# Antibody Fv variants against a transposase helix-turn-helix protein

The binder, an antibody Fv, covered a largely helical surface of a transposase helix-turn-helix domain-containing protein from Cyanophyceae, where leucines and an alanine lay between polar and charged residues.

Target sequence: MKSYTWAYIQKYSKQTKRLLGIDYQQLKQLIALGKLLNQNNKEKIEKTKTRINQSGSGNHPKLSEEEQIILMLIYLRHNVSFQFLGLVFQVSESTAHNIFTYLAKTF

Starting Fv: VH: QVQLVQSGAEVKKPGASVKVSCKASGYTFGFDLFHWVRQAPGQGLEWMGYILLQIGMTKYNEKFKGKATMTSDTSASTAYMELSSLRSDDTAVYYCARQDISENELDYWGQGTTVTVSS VL: DIVMTQSPSTLSASVGDRVTITCKASQSISNKLAWYQQKPGKAPKLLISDASTLASGVPSRFSGSGSGTEFTLTISSLQPDDFATYFCQQSYSQRLTFGQGTKLEIK

Predicted complex (target, then binder):
């Protein structure tokens, strides 16, 4: 099952600030920044496989870069558990935690 | 009104260095890539690289690695480019240009800085 | 590098003419192409983004089309202010490249 959070935000972009704490233009800029920083990380030797896409997932992309950023913003705005984020985004609690940790280090 | 204002024209001798500045004003800052583009006399436009103003992260055209050094001062909203070991074929107009990180185009350009390298 | 080749290099035309400038990419760049106008002694000015999107304040007589490897800039009725050099530029790669330019001269 795949998360639809990015598609929802794109469809209802005027609600972005209420839902995520930043407006839609700011979200687009943050997503673009995350992608650029992740590409820069890939151009270096990556011994831990820490990346914005995901780590440890050779076969199955878990969340898009956009959805990973949205996951981080929901955590920061709503202070929900990583277990709750795992439920919402259809990933394990540890995957949600690892996504947040990677993005926090990257930003 | 968004403006990019570059430092004034420079005349240098071979072997010298020059540092060109590009100050941005007139808008609410997001994350911005400041590109440097050169135009030799009678020639087209040549991309040199960019700096992400707010973070200082750079990407260089390989041709200009070792020649150009890009830095930024976020508090002054200013990007810099230093050219070292100048030669006569470094004579050109040097432009800075802004890209909103979420867009693809260079929507605002500085007026250009003419650097002339002569004996 | 993605090579951008413009044609023609020089174009002579009269006020009121319809002119077309072509830009060819050495590989597919999707729609990631911009057009710029440059007058002598001045910085380039953005005309078109994403192959066909008119920049703010650009007259509607300018239009862009194309995708993949071939793109066109069209001026539907040439005005005195339009005599300039025109450049295409790809943004498909973070390593930007420009076409060599097309000088539009008064006949």

All structures and outcomes here were computed rather than measured, so real binding may differ. Numbering is sequential along each chain and follows no antibody scheme. Each candidate was made from, and compared with, the best design so far, called the baseline.

## Heavy-chain I55Y

Heavy-chain I55, in CDR-H2, only grazed target L33. With I55Y, the predicted interface was far better than that of the starting design, and this candidate became the baseline. The tyrosine packed against target L33 and L37, suggesting that its ring covered hydrophobic surface that isoleucine could not reach.

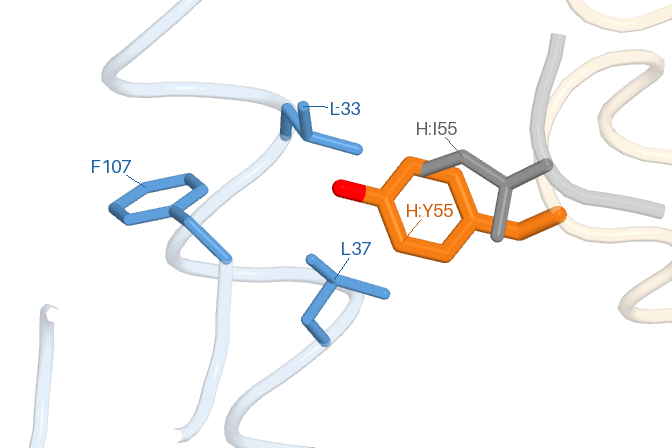
Heavy-chain I55Y, with the old side chain in gray, the new one in orange, and target L33, L37 and F107 in blue. Here and below, any dashes link polar atoms that lie close in one sampled model; some don't hold up in repeat predictions, and the text doesn't count them.

## Heavy-chain F29N/M57L

Heavy-chain F29, in CDR-H1, brushed target Q29, while M57, in CDR-H2, rested on target L36 and N40. After F29N/M57L, predicted affinity rose, and both mutations were kept. The new residues touched the same partners as the old, so the contacts did not explain the gain, and neither mutation could be credited alone.

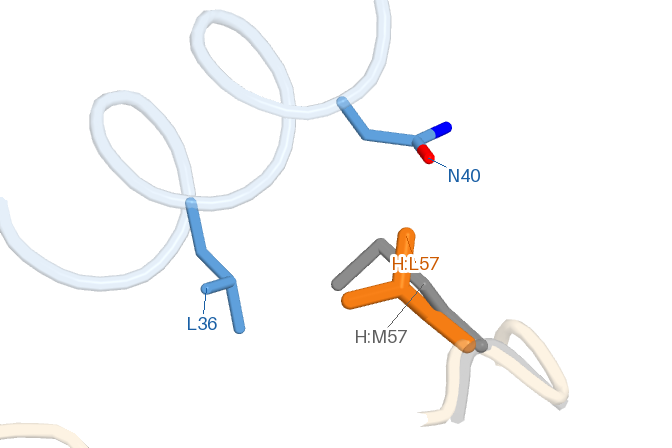
Heavy-chain M57L with target L36 and N40.

## Heavy-chain N29S

The new heavy-chain N29 made only glancing contact with target Q29. N29S was predicted to bind on par with the baseline, so asparagine stayed. Serine touched Q29 just as lightly, which probably left little to distinguish the two small polar residues.

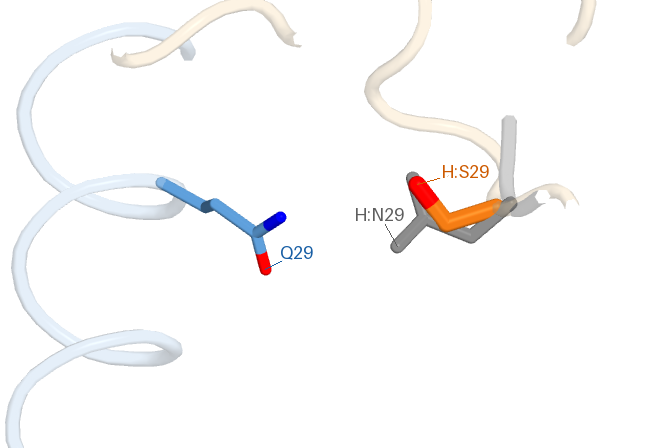
Heavy-chain N29S with target Q29.

## Heavy-chain Y55V

Heavy-chain Y55 lay against target L33 and L37. Carrying Y55V, the Fv was modelled as a weaker binder, and tyrosine was retained. Valine made no lasting contact with the target and, although hydrophobic, was probably too short to reach the leucines.

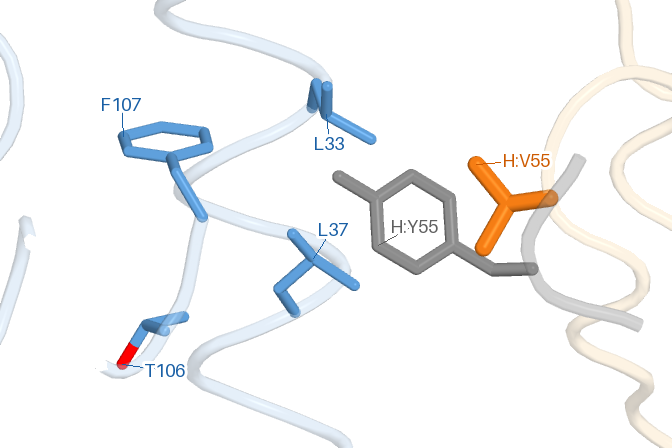
Heavy-chain Y55V with target L33, L37, T106 and F107.

## Heavy-chain I101T

Heavy-chain I101, in CDR-H3, sat against target Q29, A32 and L33. I101T was predicted to weaken the interaction greatly and was dropped. The Fv could no longer be placed reliably, leaving its contacts unknown. Threonine is branched like isoleucine but smaller and polar, which probably suited this mostly nonpolar patch poorly.

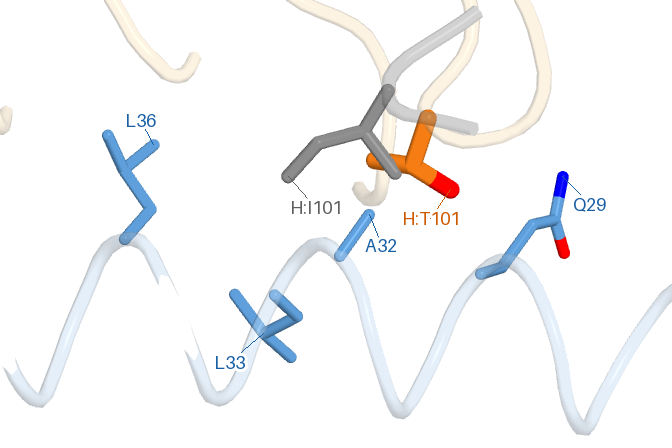
Heavy-chain I101T laid onto the earlier design's pose, with target Q29, A32, L33 and L36.

## Heavy-chain I101Y/S102D

Next to heavy-chain I101 and its patch, S102 hydrogen-bonded to target Q25 and lay against K28 and Q29. The computed interface for I101Y/S102D was far worse than that of the baseline, and neither mutation was kept. No dependable binding geometry emerged. Tyrosine may have been too bulky, or aspartate may have disrupted serine's hydrogen bond, but their effects could not be separated.

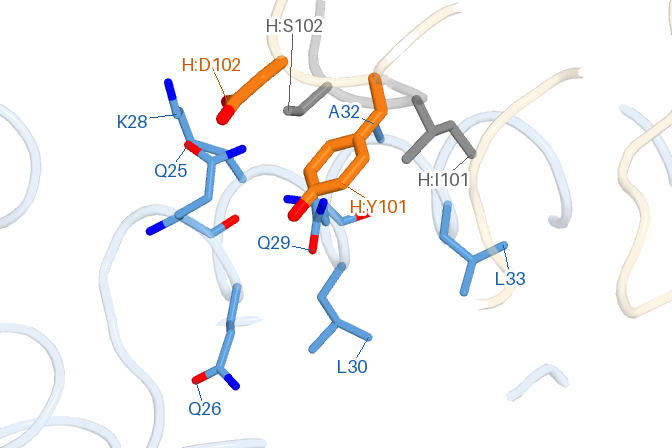
Heavy-chain I101Y/S102D laid onto the earlier design's pose, with target residues including Q25, K28, Q29, A32 and L33.

## Heavy-chain F31Y/I101D

Heavy-chain F31, in CDR-H1, shared target L33 with heavy-chain I101. After F31Y/I101D, expected affinity fell steeply, and the baseline stood. The Fv's placement was uncertain. Burying a charge against target A32 and L33 was a plausible cause, consistent with I101T, though the contribution of F31Y remained unknown.

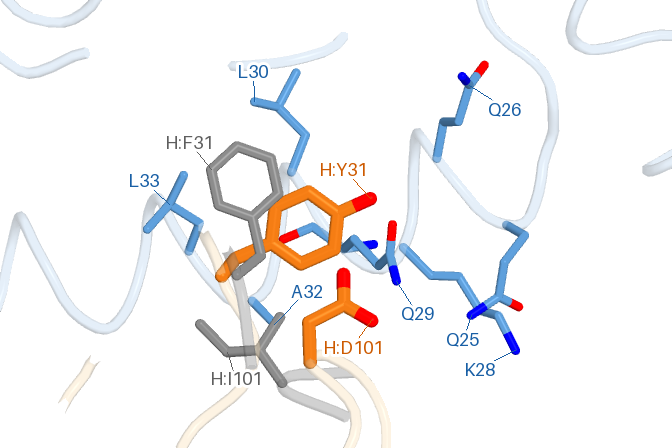
Heavy-chain F31Y/I101D laid onto the earlier design's pose, with target residues including Q29, L30, A32 and L33.

## Heavy-chain Y55I

Y55I restored the starting residue where heavy-chain Y55 spanned target L33 and L37. This candidate was predicted to be a poorer binder and was set aside. Isoleucine held L33 but lost L37, and a salt bridge gained between heavy-chain K59 and target E43 did not compensate. As with valine, shorter reach was the likely problem.

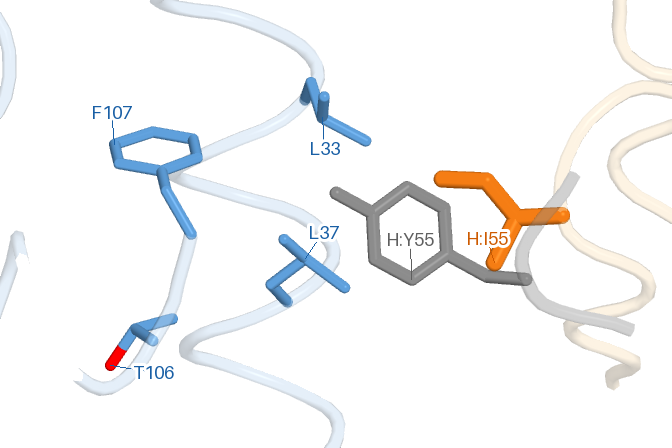
Heavy-chain Y55I with target L33, L37, T106 and F107.

## Heavy-chain I101A/light-chain Q94S

In the baseline, heavy-chain I101 contacted target Q29, A32 and L33, and light-chain Q94, in CDR-L3, hydrogen-bonded to target Q39. Carrying I101A/Q94S, the Fv was modelled as a much weaker binder, and the pair was discarded. Its position on the target was unresolved. Loss of isoleucine's packing would fit the other results at 101, although Q94S may also have contributed.

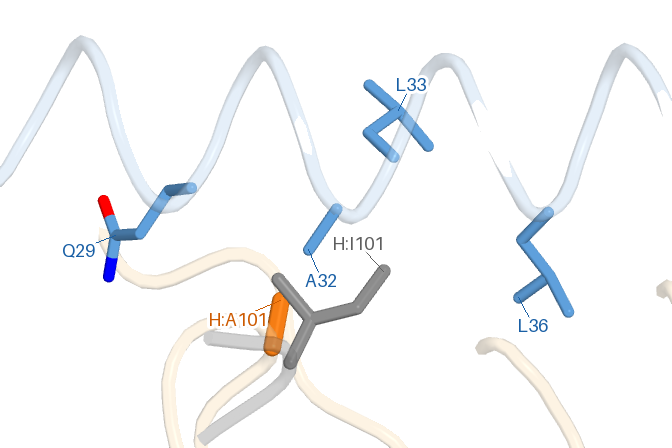
Heavy-chain I101A laid onto the earlier design's pose, with target Q29, A32, L33 and L36.

## Heavy-chain S102W

Heavy-chain S102 sat against target K28 and Q29 while hydrogen-bonding to Q25. S102W sharply weakened the predicted interaction, so serine stayed. The complex was too uncertain to assign contacts. Tryptophan probably overfilled the space beside the helix and, like the aspartate tried earlier, lacked serine's hydroxyl.

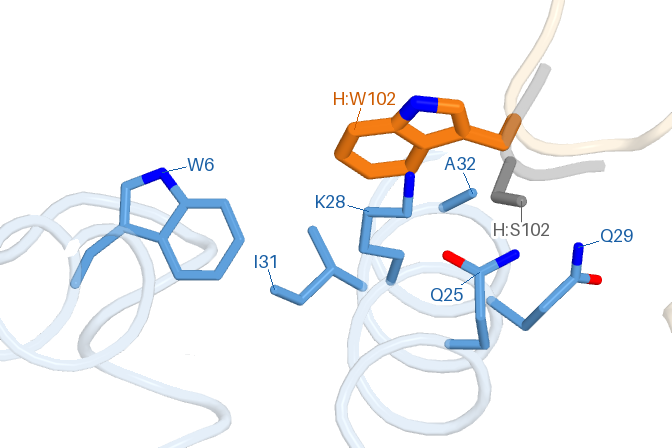
Heavy-chain S102W with target W6, Q25, K28, Q29, I31 and A32.

## Heavy-chain D32Y

Heavy-chain D32, in CDR-H1, had no consistent contact with the target. The modelled interface for D32Y was better than that of the baseline, and the mutation was carried forward. Tyrosine itself only brushed target Q29, but heavy-chain F31 gained a backbone hydrogen bond to that glutamine, and heavy-chain D100 now packed against it. The benefit may therefore have come indirectly, from better seating of the loops.

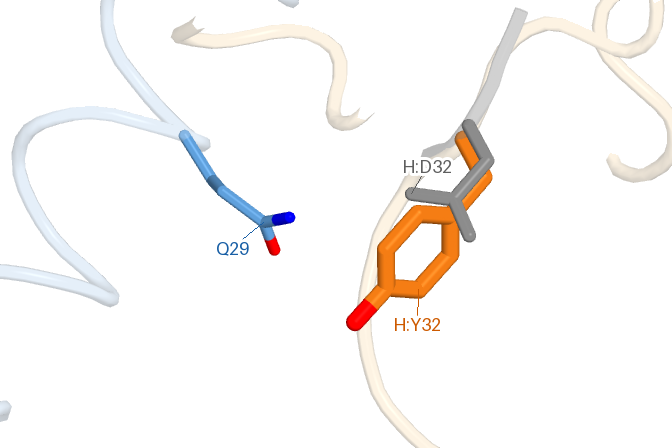
Heavy-chain D32Y with target Q29.

## Heavy-chain F31I

Heavy-chain F31 now combined its backbone bond to target Q29 with packing against target L33. After F31I, predicted affinity was about level with the baseline, and phenylalanine remained. Isoleucine preserved both contacts and also leaned on Q29, suggesting that an aromatic ring was not essential here.

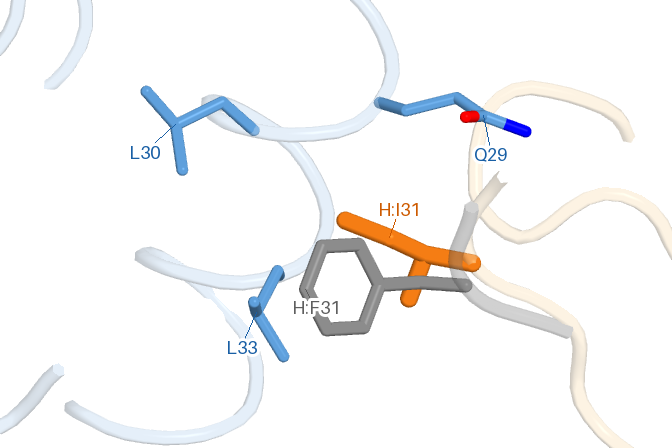
Heavy-chain F31I with target Q29, L30 and L33.

## Heavy-chain D100Q

Heavy-chain D100, in CDR-H3, hydrogen-bonded to target Q25 and Q29 and packed against the latter. D100Q gave a poorer predicted binder and was not kept. Glutamine merely grazed Q29. The backbone bond from heavy-chain F31 to target Q29 also disappeared, as did a salt bridge between heavy-chain E103 and target K28. The short carboxylate, a good acceptor for glutamine amides, probably helped hold this network together.

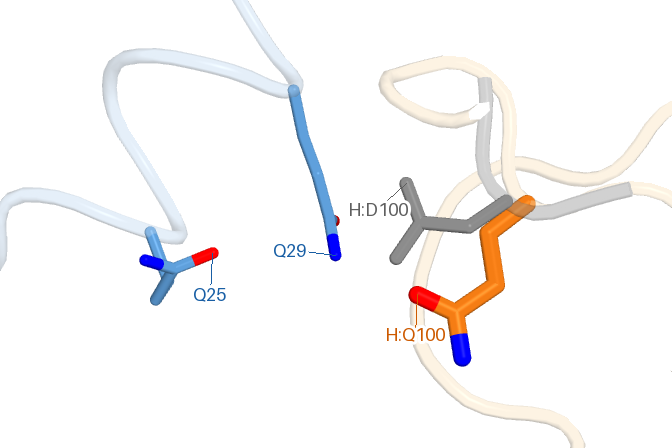
Heavy-chain D100Q with target Q25 and Q29.

## Light-chain Q94F

In this baseline, light-chain Q94 only skimmed target L36. Carrying Q94F, the Fv was expected to bind about equally well, and the baseline was unchanged. Phenylalanine found no steady partner, although heavy-chain K59 gained a salt bridge to target E43. Light-chain position 94 appeared to be peripheral.

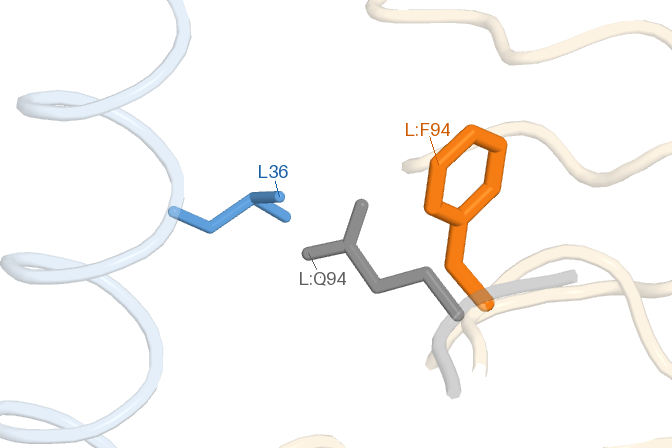
Light-chain Q94F with target L36.

## Heavy-chain F31M

Heavy-chain F31 rested on target L33, with its backbone bonded to target Q29. F31M weakened the predicted interaction and was dropped. Methionine retained both contacts, so these did not explain the loss. Its flexible chain may have packed less firmly than phenylalanine or isoleucine.

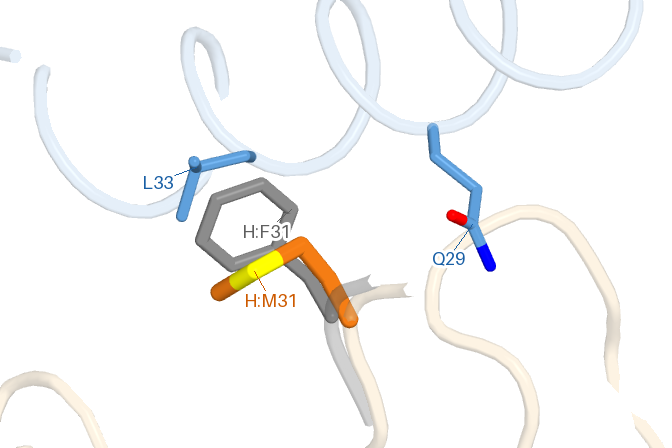
Heavy-chain F31M with target Q29 and L33.

## Heavy-chain F29N/D32Y/I55Y/M57L

The best design overall carried heavy-chain F29N/D32Y/I55Y/M57L. It was predicted to bind far better than the starting Fv, and its interface was modelled with confidence.

Final Fv: VH: QVQLVQSGAEVKKPGASVKVSCKASGYTNGFYLFHWVRQAPGQGLEWMGYILLQYGLTKYNEKFKGKATMTSDTSASTAYMELSSLRSDDTAVYYCARQDISENELDYWGQGTTVTVSS VL: DIVMTQSPSTLSASVGDRVTITCKASQSISNKLAWYQQKPGKAPKLLISDASTLASGVPSRFSGSGSGTEFTLTISSLQPDDFATYFCQQSYSQRLTFGQGTKLEIK

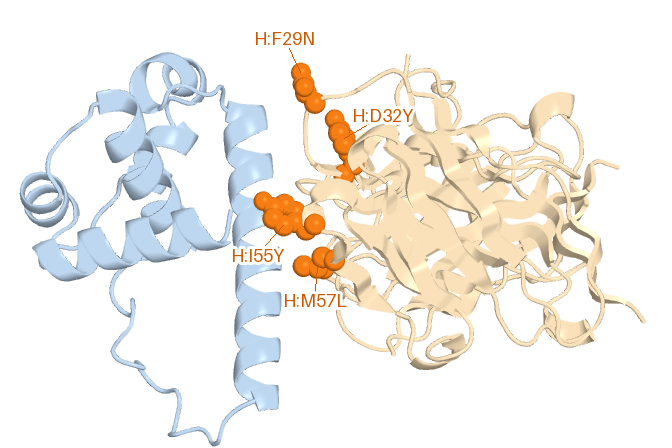
The final complex, with the target in pale blue, the binder in pale orange, and side chains that differ from the start as orange spheres.

The predictions favored hydrophobic heavy-chain residues over the target's nonpolar patch. These were tyrosine at 55, which reached target L33, L37 and F107 in the final complex, isoleucine at 101 against target Q29, A32 and L33, and phenylalanine or isoleucine at 31 on target L33. Heavy-chain L57 covered target L36 and N40, though its benefit was never isolated. Around target Q25, K28 and Q29, the predictions favored short hydrogen-bonding residues at heavy-chain D100 and S102, accompanied by the salt bridge from heavy-chain E103 and apparently supported by Y32.

On these predictions, the heavy-chain changes to avoid were shorter aliphatic residues at 55, methionine at 31, glutamine at 100 and, above all, bulk at 102 or replacement of I101. Every candidate that altered either of those last two positions fared far worse, although only I101T and S102W were tested alone.